Interviewer: The target is a Eubacteriales protein with a HicB-like antitoxin domain, and the binder is an antibody Fv.

Target sequence: MKFIYPAVFSKTDDGSYQGYFPDLECCYAKGDTLEDAVDDANEAAYNWISLELSEEDCSLPSVSDISDMNLKEGDIVRNISVNIRFYEGWDE

Starting binder: VH: QVQLVQSGAEVKKPGASVKVSCKASGYTSPNYSDNWVRQAPRQGLEWMGMIRGYDGSTRYAQKFKDRVTMTRDTSTSTVYMELSSLRSEDTAVYYCARLEWDYEMTVRSYWGQGTLVTVSS VL: DIVMTQTPLSLSVTPGQPASISCRSSESVRLSRRINLLYWYLHKPGQPPQLLIYLADNRASGVPDRFSGSGSGTDFTLKISRVEAEDVGVYYCMQMLRTPYTFGGGTKVEIK

Co-folded model of the target and the binder:
Amino acid sequence: MKFIYPAVFSKTDDGSYQGYFPDLECCYAKGDTLEDAVDDANEAAYNWISLELSEEDCSLPSVSDISDMNLKEGDIVRNISVNIRFYEGWDE
Amino acid sequence: QVQLVQSGAEVKKPGASVKVSCKASGYTSPNYSDNWVRQAPRQGLEWMGMIRGYDGSTRYAQKFKDRVTMTRDTSTSTVYMELSSLRSEDTAVYYCARLEWDYEMTVRSYWGQGTLVTVSS
Amino acid sequence: DIVMTQTPLSLSVTPGQPASISCRSSESVRLSRRINLLYWYLHKPGQPPQLLIYLADNRASGVPDRFSGSGSGTDFTLKISRVEAEDVGVYYCMQMLRTPYTFGGGTKVEIK
């Protein structure tokens, strides 16, 4: 099953990148390059969503409208797509 | 900067319900959740559940799932926690806590002053 | 539920000396290669809890640089390089990887 959430990336003072998901509570990412930070964001989102879906009362957050995002100059927005495979028996 | 102000202390009998309010004021990030945490006498902190700021969806600890309801009124910036079927073990200080996250890897945590709920016969 | 175990249960520290608090989780609280959903709170007498450290090693706003966090996966440490009188209280670690979010049992820090 495919899930898509936007992530916002910013360059830090030391030239590395950090990212966050407006809709995924405390789901952050870091990388030495933008590519590394995007890869870390993919791993973080995959695990965040997988853990949420494993809960009895799972409830995925709504996707934020771009107008609700607190963006600053130089910010880079990427849609992060994660594919999650449901294993038979994990609902039991 | 956010301030959270909770309703006053309450004394309840076993079997009753209590509804604690938590009013937020000041600037907040658009990305936040409101959490309820309690502390029984001489005990540690216990998370009860949360409500997401953007869509109002809730998640409860399984221990409280059948007895707790968290709601919000966005027009008054107020979050409520209602705990039903009270027992003496529910005697505690109840805190609301807002967790904010944003683009600078900043996490901010704001707590209300606490509401003492005493359950006694 | 993820169980958070703190050691020691209490510390009595001479002012100006270092302190170290350990937190161990029953399951990894790692979200990604770089991110651990582990938090440290200080609960001072007569005040609500305050956030000290987020994401294992980031100081919250206004927290002095004598506080530092480290660790990953299941083992985490809070260090206070020089304990001051205002640092008295109960320190809690907390995980936010999986609900219910859980706190450690607390570490009481006192001044000798």
């Amino acid at each position: 099953m495919k899930f898509i959430y936007p992530a916002v990336f910013s360059k830090t003072d030391d030239g590395s990148y950090q990212g966050y998901f407006p809709d995924l509570e405390c789901c952050y990412a870091k990388g030495d390059t933008l590519e590394d930070a995007v890869d870390d964001a993919n791993e973080a989102a995959y695990n965040w969503i997988s853990l949420e879906l494993s809960e009895e009362d799972c409830s995925l957050p709504s996707v934020s409208d771009i107008s609700d995002m607190n963006l600053k100059e130089g910010d880079i927005v990427r849609n992060i797509s994660v594919n999650i495979r449901f294993y038979e028996g994990w609902d039991e | 900067q956010v301030q959270l102000v909770q309703s006053g202390a309450e004394v309840k009998k076993p079997g009753a319900s209590v509804k604690v309010s938590c009013k937020a004021s000041g600037y907040t990030s658009p990305n936040y959740s409101d959490n309820w945490v309690r502390q029984a006498p001489r005990q540690g902190l216990e998370w009860m559940g949360m409500i997401r700021g953007y869509d109002g969806s809730t998640r409860y600890a399984q221990k409280f799932k059948d007895r707790v309801t968290m709601t919000r009124d966005t027009s008054t910036s107020t979050v409520y926690m209602e705990l039903s079927s009270l027992r003496s073990e529910d005697t505690a200080v109840y805190y609301c806590a807002r967790l904010e996250w944003d683009y600078e890897m900043t996490v901010r945590s704001y707590w209300g002053q606490g509401t003492l709920v005493t359950v006694s016969s | 539920d993820i169980v958070m175990t703190q050691t020691p249960l209490s510390l009595s520290v001479t002012p100006g000396q270092p302190a170290s608090i350990s937190c161990r989780s029953s399951e990894s609280v790692r979200l990604s290669r770089r991110i651990n959903l582990l938090y440290w709170y200080l609960h001072k007498p007569g005040q609500p809890p305050q956030l000290l450290i987020y994401l294992a090693d980031n100081r919250a706003s206004g927290v002095p640089d004598r506080f530092s966090g480290s660790g990953s996966g299941t083992d985490f440490t809070l260090k206070i390089s020089r304990v001051e009188a205002e640092d008295v209280g109960v320190y809690y670690c907390m995980q936010m990887l999986r609900t219910p979010y859980t706190f450690g049992g607390g570490t009481k820090v006192e001044i000798k």

What is the site like?

Designer: It is largely acidic, spanning the strand around target Tyr28, nearby loops and the helix from Asp36 to Glu52. Numbering is sequential along each chain. All structures and outcomes here are computed, not measured.

Interviewer: What does heavy-chain D102G do?

Designer: The aspartate's backbone hydrogen-bonds to target Tyr28. Glycine is predicted to improve binding, and this variant becomes the baseline. The bond survives, so the gain may come from shedding negative charge near an acidic surface, or from freer backbone geometry.

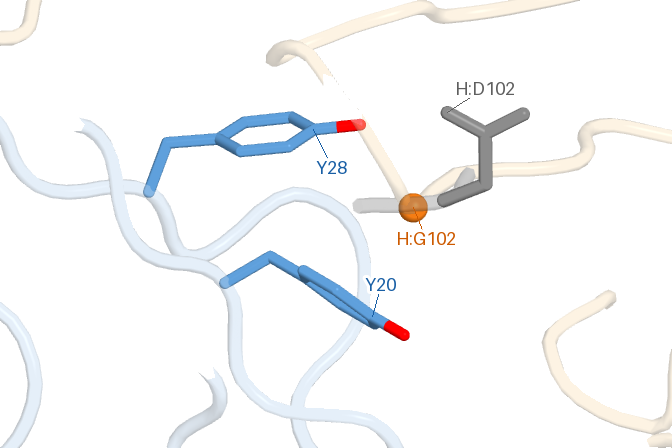
Heavy-chain D102G near target Tyr20 and Tyr28, with the old side chain gray, the new residue orange and target residues blue. Here and below, any dashes link polar atoms that lie close in one sampled model; the discussion ignores those that don't recur across predictions.

Interviewer: And heavy-chain D55T, where aspartate hydrogen-bonds to target Ser62?

Designer: It scores about level with the baseline and is not kept. Threonine rests against target Pro61. Heavy-chain Tyr54 loses its bond to target Asp68 while light-chain Thr99 gains one to target Glu55, so the changes may cancel.

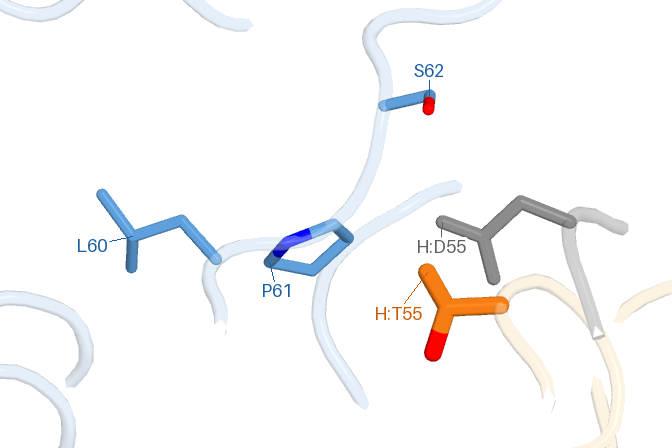
Heavy-chain D55T with target Leu60, Pro61 and Ser62.

Interviewer: Light-chain Leu97 lies against target Leu51. What about L97G?

Designer: That is expected to reduce affinity. Glycine hardly reaches the target leucine, probably giving up a useful hydrophobic contact.

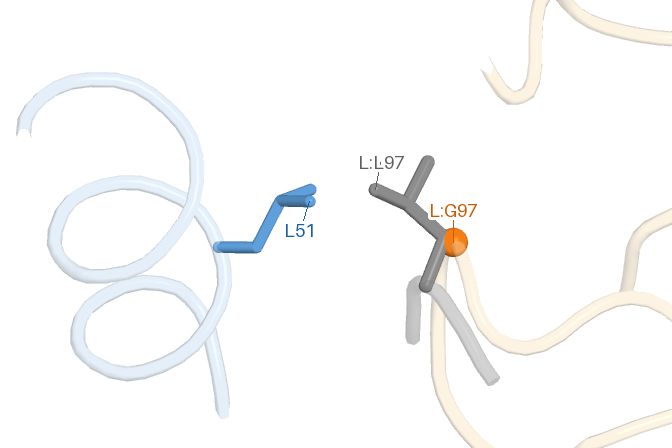
Light-chain L97G beside target Leu51.

Interviewer: What happens with heavy-chain R52K and light-chain L31N together?

Designer: The arginine forms a salt bridge with target Glu52, and the leucine nestles among target Cys27, Ala44, Asn47 and Trp48. The pair scores far below the baseline. No reliable pose emerges, so the new contacts are unknown, and neither replacement can be blamed alone.

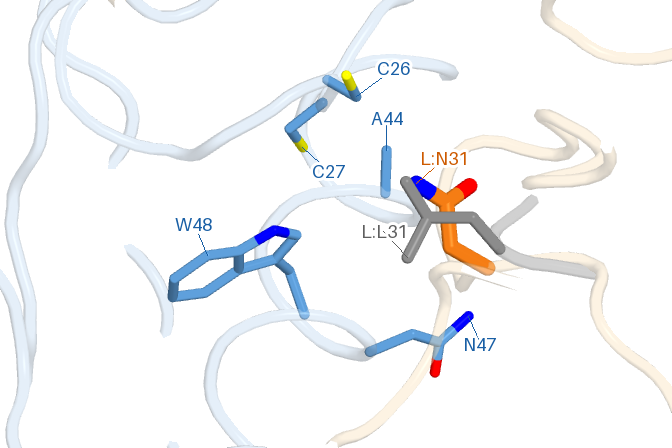
Light-chain L31N, overlaid on the earlier design's pose, with target Cys27, Ala44, Asn47 and Trp48.

Interviewer: And light-chain L31F alone, in that same pocket?

Designer: It is predicted to impair binding severely. Phenylalanine keeps the same neighbors, though heavy-chain Trp101 and Lys65 lose contact with target Tyr28 and Asp57, respectively. The ring may fit poorly and shift the interface.

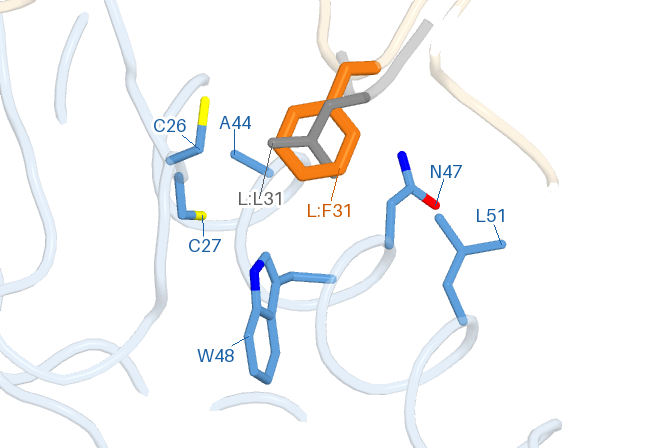
Light-chain L31F among target Cys27, Ala44, Asn47 and Trp48.

Interviewer: How does heavy-chain Y54L fare?

Designer: Tyrosine touches target Ser64 and hydrogen-bonds to Asp68 and the Asp65 backbone. The replacement is predicted to be tolerated, with no gain, so the baseline stands. Leucine only grazes target Asp23 and Ser62, and heavy-chain Asp55 lets go of that serine. Those lost bonds apparently add little overall.

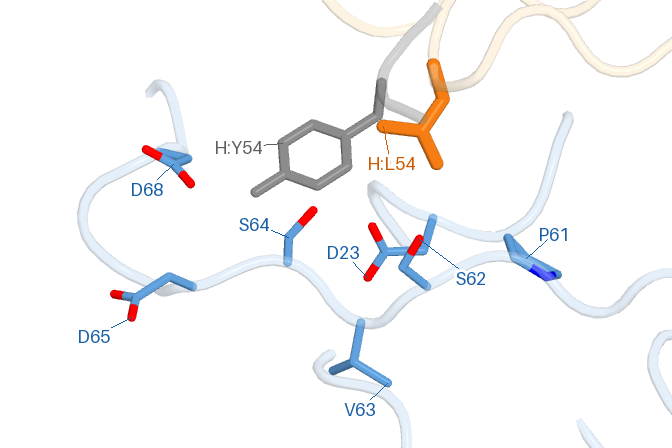
Heavy-chain Y54L with target Asp23, Ser62, Ser64, Asp65 and Asp68.

Interviewer: Heavy-chain Arg59 forms salt bridges with target Glu52 and Asp57. What does R59Y do?

Designer: The variant scores below the baseline. Tyrosine hydrogen-bonds to target Glu52 and still touches Glu55, but a neutral ring probably cannot replace a positive charge among these carboxylates.

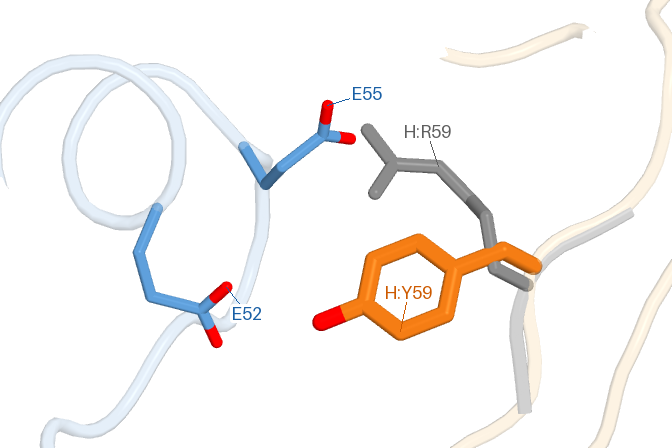
Heavy-chain R59Y near target Glu52 and Glu55, with the old binder overlaid on the new pose.

Interviewer: What about heavy-chain Y54K with Y103P?

Designer: The first tyrosine contacts target Ser64, Asp65 and Asp68, and the second touches target Lys72. Together the replacements are expected to enhance affinity, and both enter the baseline. Lysine forms a salt bridge with target Asp23 and hydrogen-bonds to Ser64 and the Ser62 backbone, while proline lies against target Tyr20. Charge pairing and a stiffer loop could both help, but their shares cannot be separated.

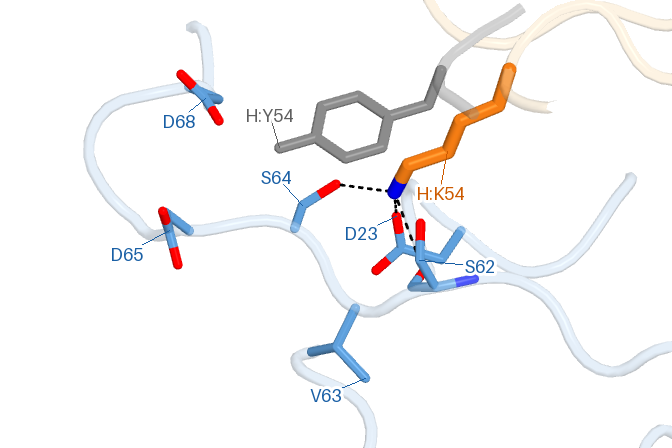
Heavy-chain Y54K with target Asp23, Ser62, Ser64 and Asp68.

Interviewer: And heavy-chain R59N, at the arginine bridging target Glu52 and Asp57?

Designer: It is predicted to be damaging. Asparagine merely brushes target Glu55. As with tyrosine, the salt bridges disappear, suggesting that this position needs a long, positive side chain.

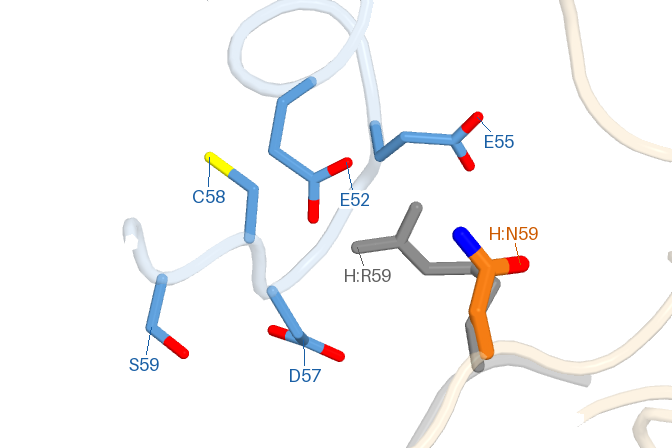
Heavy-chain R59N facing target Glu52, Glu55 and Asp57.

Interviewer: Light-chain Arg98 leans on target Leu51. What comes of R98K?

Designer: It scores about the same, and arginine stays. Lysine keeps the charge but has little contact with the leucine, so that packing seems dispensable.

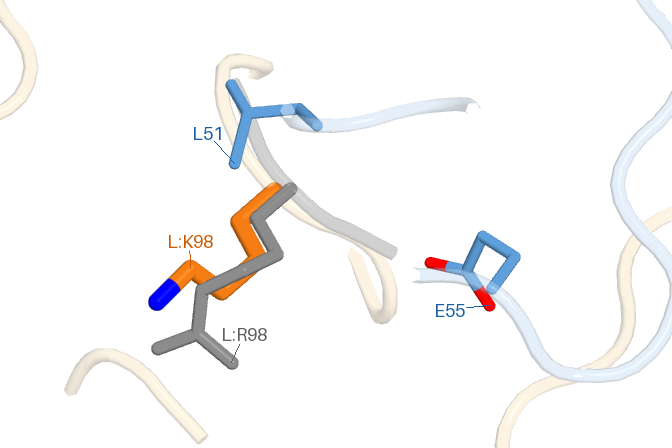
Light-chain R98K near target Leu51 and Glu55.

Interviewer: What about heavy-chain P103E, where proline meets target Tyr20?

Designer: The replacement is expected to reduce affinity. Glutamate touches both target Tyr20 and Lys72, so contacts do not explain the drop. Proline may hold the loop in a useful shape.

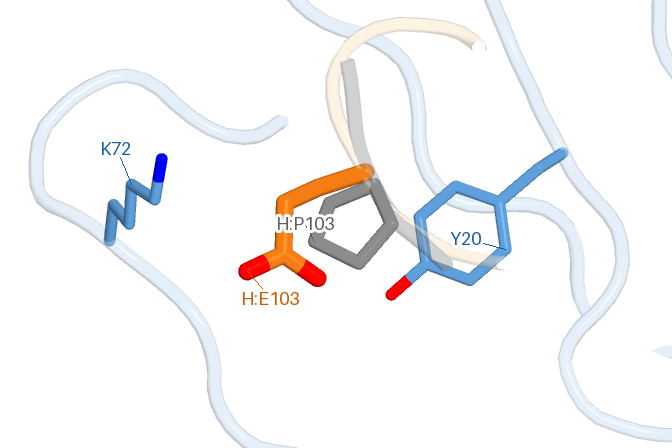
Heavy-chain P103E with target Tyr20 and Lys72.

Interviewer: Heavy-chain Gly102 bonds to target Tyr28 through its backbone. How does the reversal, G102D, fare now?

Designer: It scores below the baseline. That bond persists, but heavy-chain Trp101 loses its hydrogen bonds to the target backbone at Phe21, Pro22 and Leu24. Glycine, favored in both backgrounds, may help its neighbor settle.

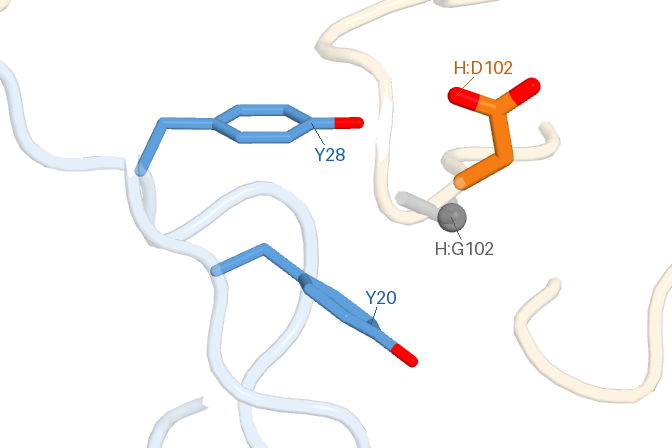
Heavy-chain G102D near target Tyr20 and Tyr28.

Interviewer: And light-chain R34D?

Designer: Arginine forms a salt bridge with target Asp32 and contacts Lys30 and Asp40. The charge reversal is predicted to be tolerated, without improving on the baseline, and is not kept. Aspartate scarcely meets the target, but light-chain Arg30 gains a salt bridge with target Glu43, which may compensate.

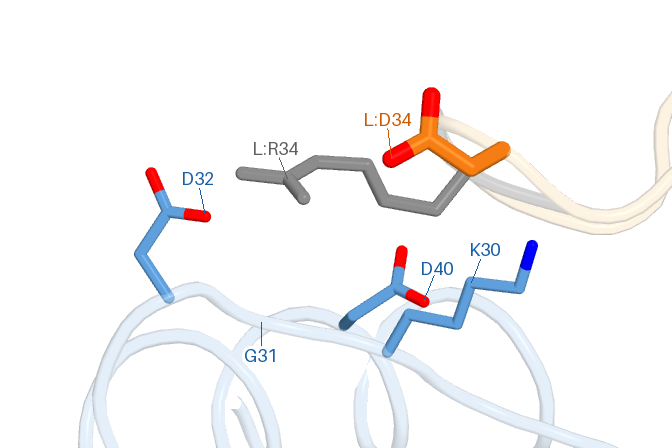
Light-chain R34D with target Lys30, Asp32 and Asp40.

Interviewer: What do heavy-chain N31Y and R52Y do together?

Designer: Asparagine touches target Pro22, while arginine pairs with target Glu52 and bonds to the Ser59 backbone. The variant is predicted to impair binding. Heavy-chain Tyr31 still touches the proline, and heavy-chain Tyr52 bonds to target Glu25 instead. The lost salt bridge is a plausible cause, though neither replacement is isolated.

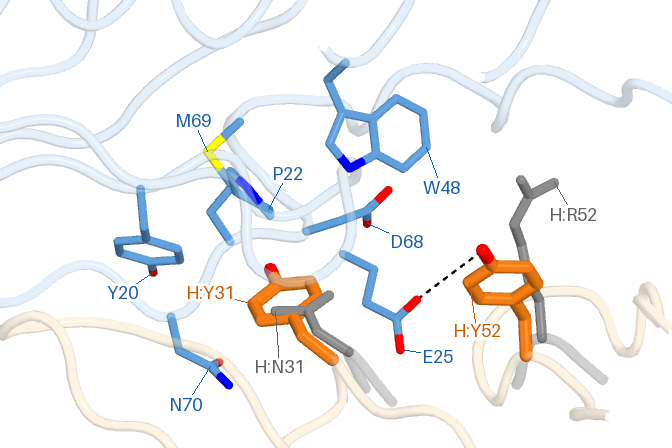
Heavy-chain N31Y and R52Y with target Pro22, Glu25 and Trp48.

Interviewer: What about light-chain L31A, where leucine sits among target Cys27, Ala44, Asn47 and Trp48?

Designer: It is expected to reduce affinity sharply. The backbone bond to target Asn47 remains, but the packing vanishes. Alanine seems too small for this pocket, and phenylalanine too bulky.

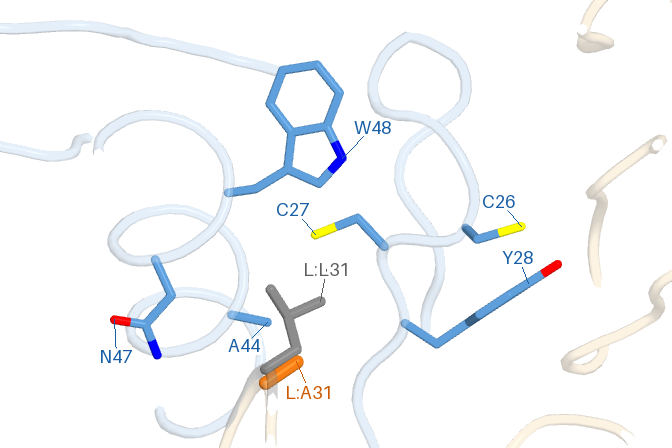
Light-chain L31A among target Cys27, Ala44, Asn47 and Trp48.

Interviewer: And heavy-chain K54M with M105V?

Designer: Lysine engages target Asp23, Ser62 and Ser64, and methionine lies across target Gln18, Tyr28 and Lys30. This pair scores below the baseline. Valine keeps the same partners, while the new methionine loses lysine's salt bridge and hydrogen bonds. That loss may be responsible, but a poorer fit of valine cannot be excluded.

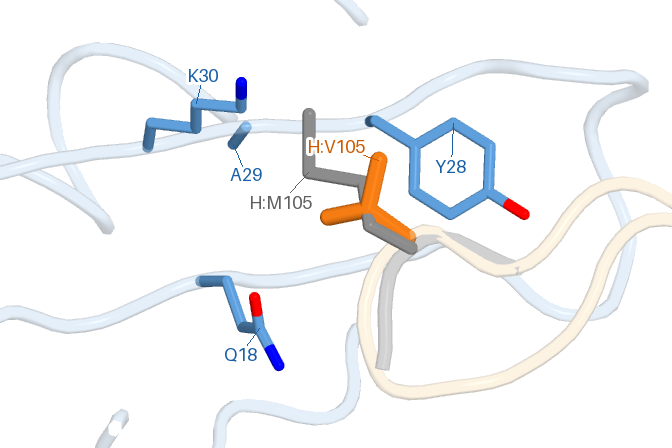
Heavy-chain M105V with target Gln18, Tyr28 and Lys30.

Interviewer: Light-chain Leu37 only just reaches target Cys26. What does L37Q do?

Designer: It is predicted to be advantageous and is carried forward. Glutamine hydrogen-bonds to that cysteine's backbone, and light-chain Tyr101 gains a bond to target Glu25. The amide probably satisfies a polar group that leucine cannot.

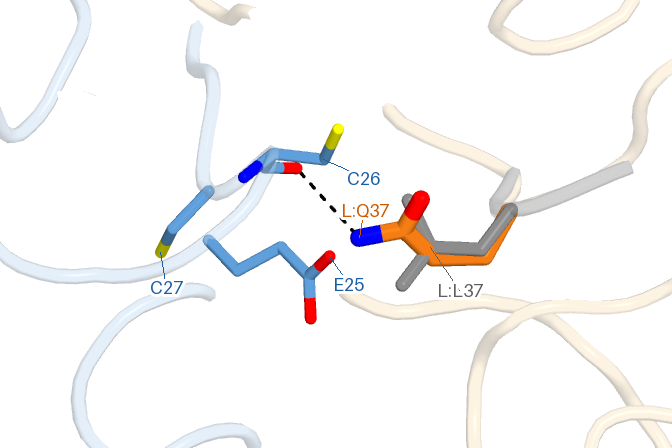
Light-chain L37Q beside target Glu25, Cys26 and Cys27.

Interviewer: Which design ranks highest overall?

Designer: The one combining heavy-chain Y54K, D102G and Y103P with light-chain L37Q. It scores far above the start, and its interface is confidently predicted.

Final binder: VH: QVQLVQSGAEVKKPGASVKVSCKASGYTSPNYSDNWVRQAPRQGLEWMGMIRGKDGSTRYAQKFKDRVTMTRDTSTSTVYMELSSLRSEDTAVYYCARLEWGPEMTVRSYWGQGTLVTVSS VL: DIVMTQTPLSLSVTPGQPASISCRSSESVRLSRRINQLYWYLHKPGQPPQLLIYLADNRASGVPDRFSGSGSGTDFTLKISRVEAEDVGVYYCMQMLRTPYTFGGGTKVEIK

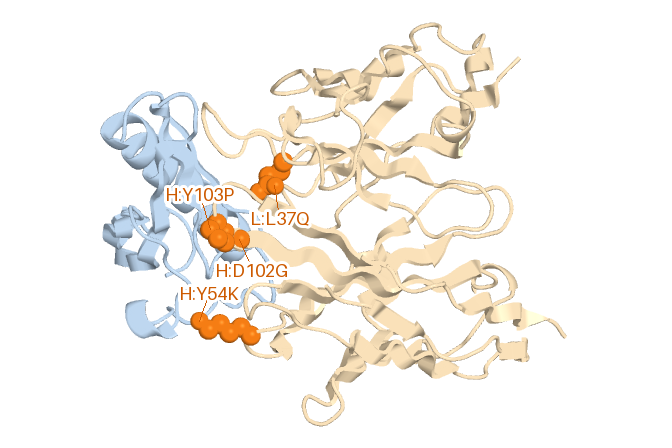
The final complex, with the target pale blue, the binder pale orange and side chains that differ from the start as orange spheres.

Interviewer: So what does this target want from a binder?

Designer: The predictions favor fitted hydrophobic contacts with well-placed positive charges around them. On the light chain, that means leucine at 31 above all, leucine at 97, and glutamine at 37 to reach the target backbone.

On the heavy chain, they favor arginine at 59, and probably at 52, facing target Glu52. Glycine at 102 and proline at 103 suit the loop whose Trp101 and Met105 cover target Tyr28. Lysine at heavy-chain 54 looks useful opposite target Asp23, though its evidence comes from paired replacements.

Not every charge matters equally: heavy-chain 55 and light-chain 34 tolerate losing theirs. The predictions mainly advise against resizing light-chain Leu31, stripping the side chain from light-chain Leu97, neutralizing heavy-chain Arg59, or placing acidic residues at heavy-chain 102 and 103.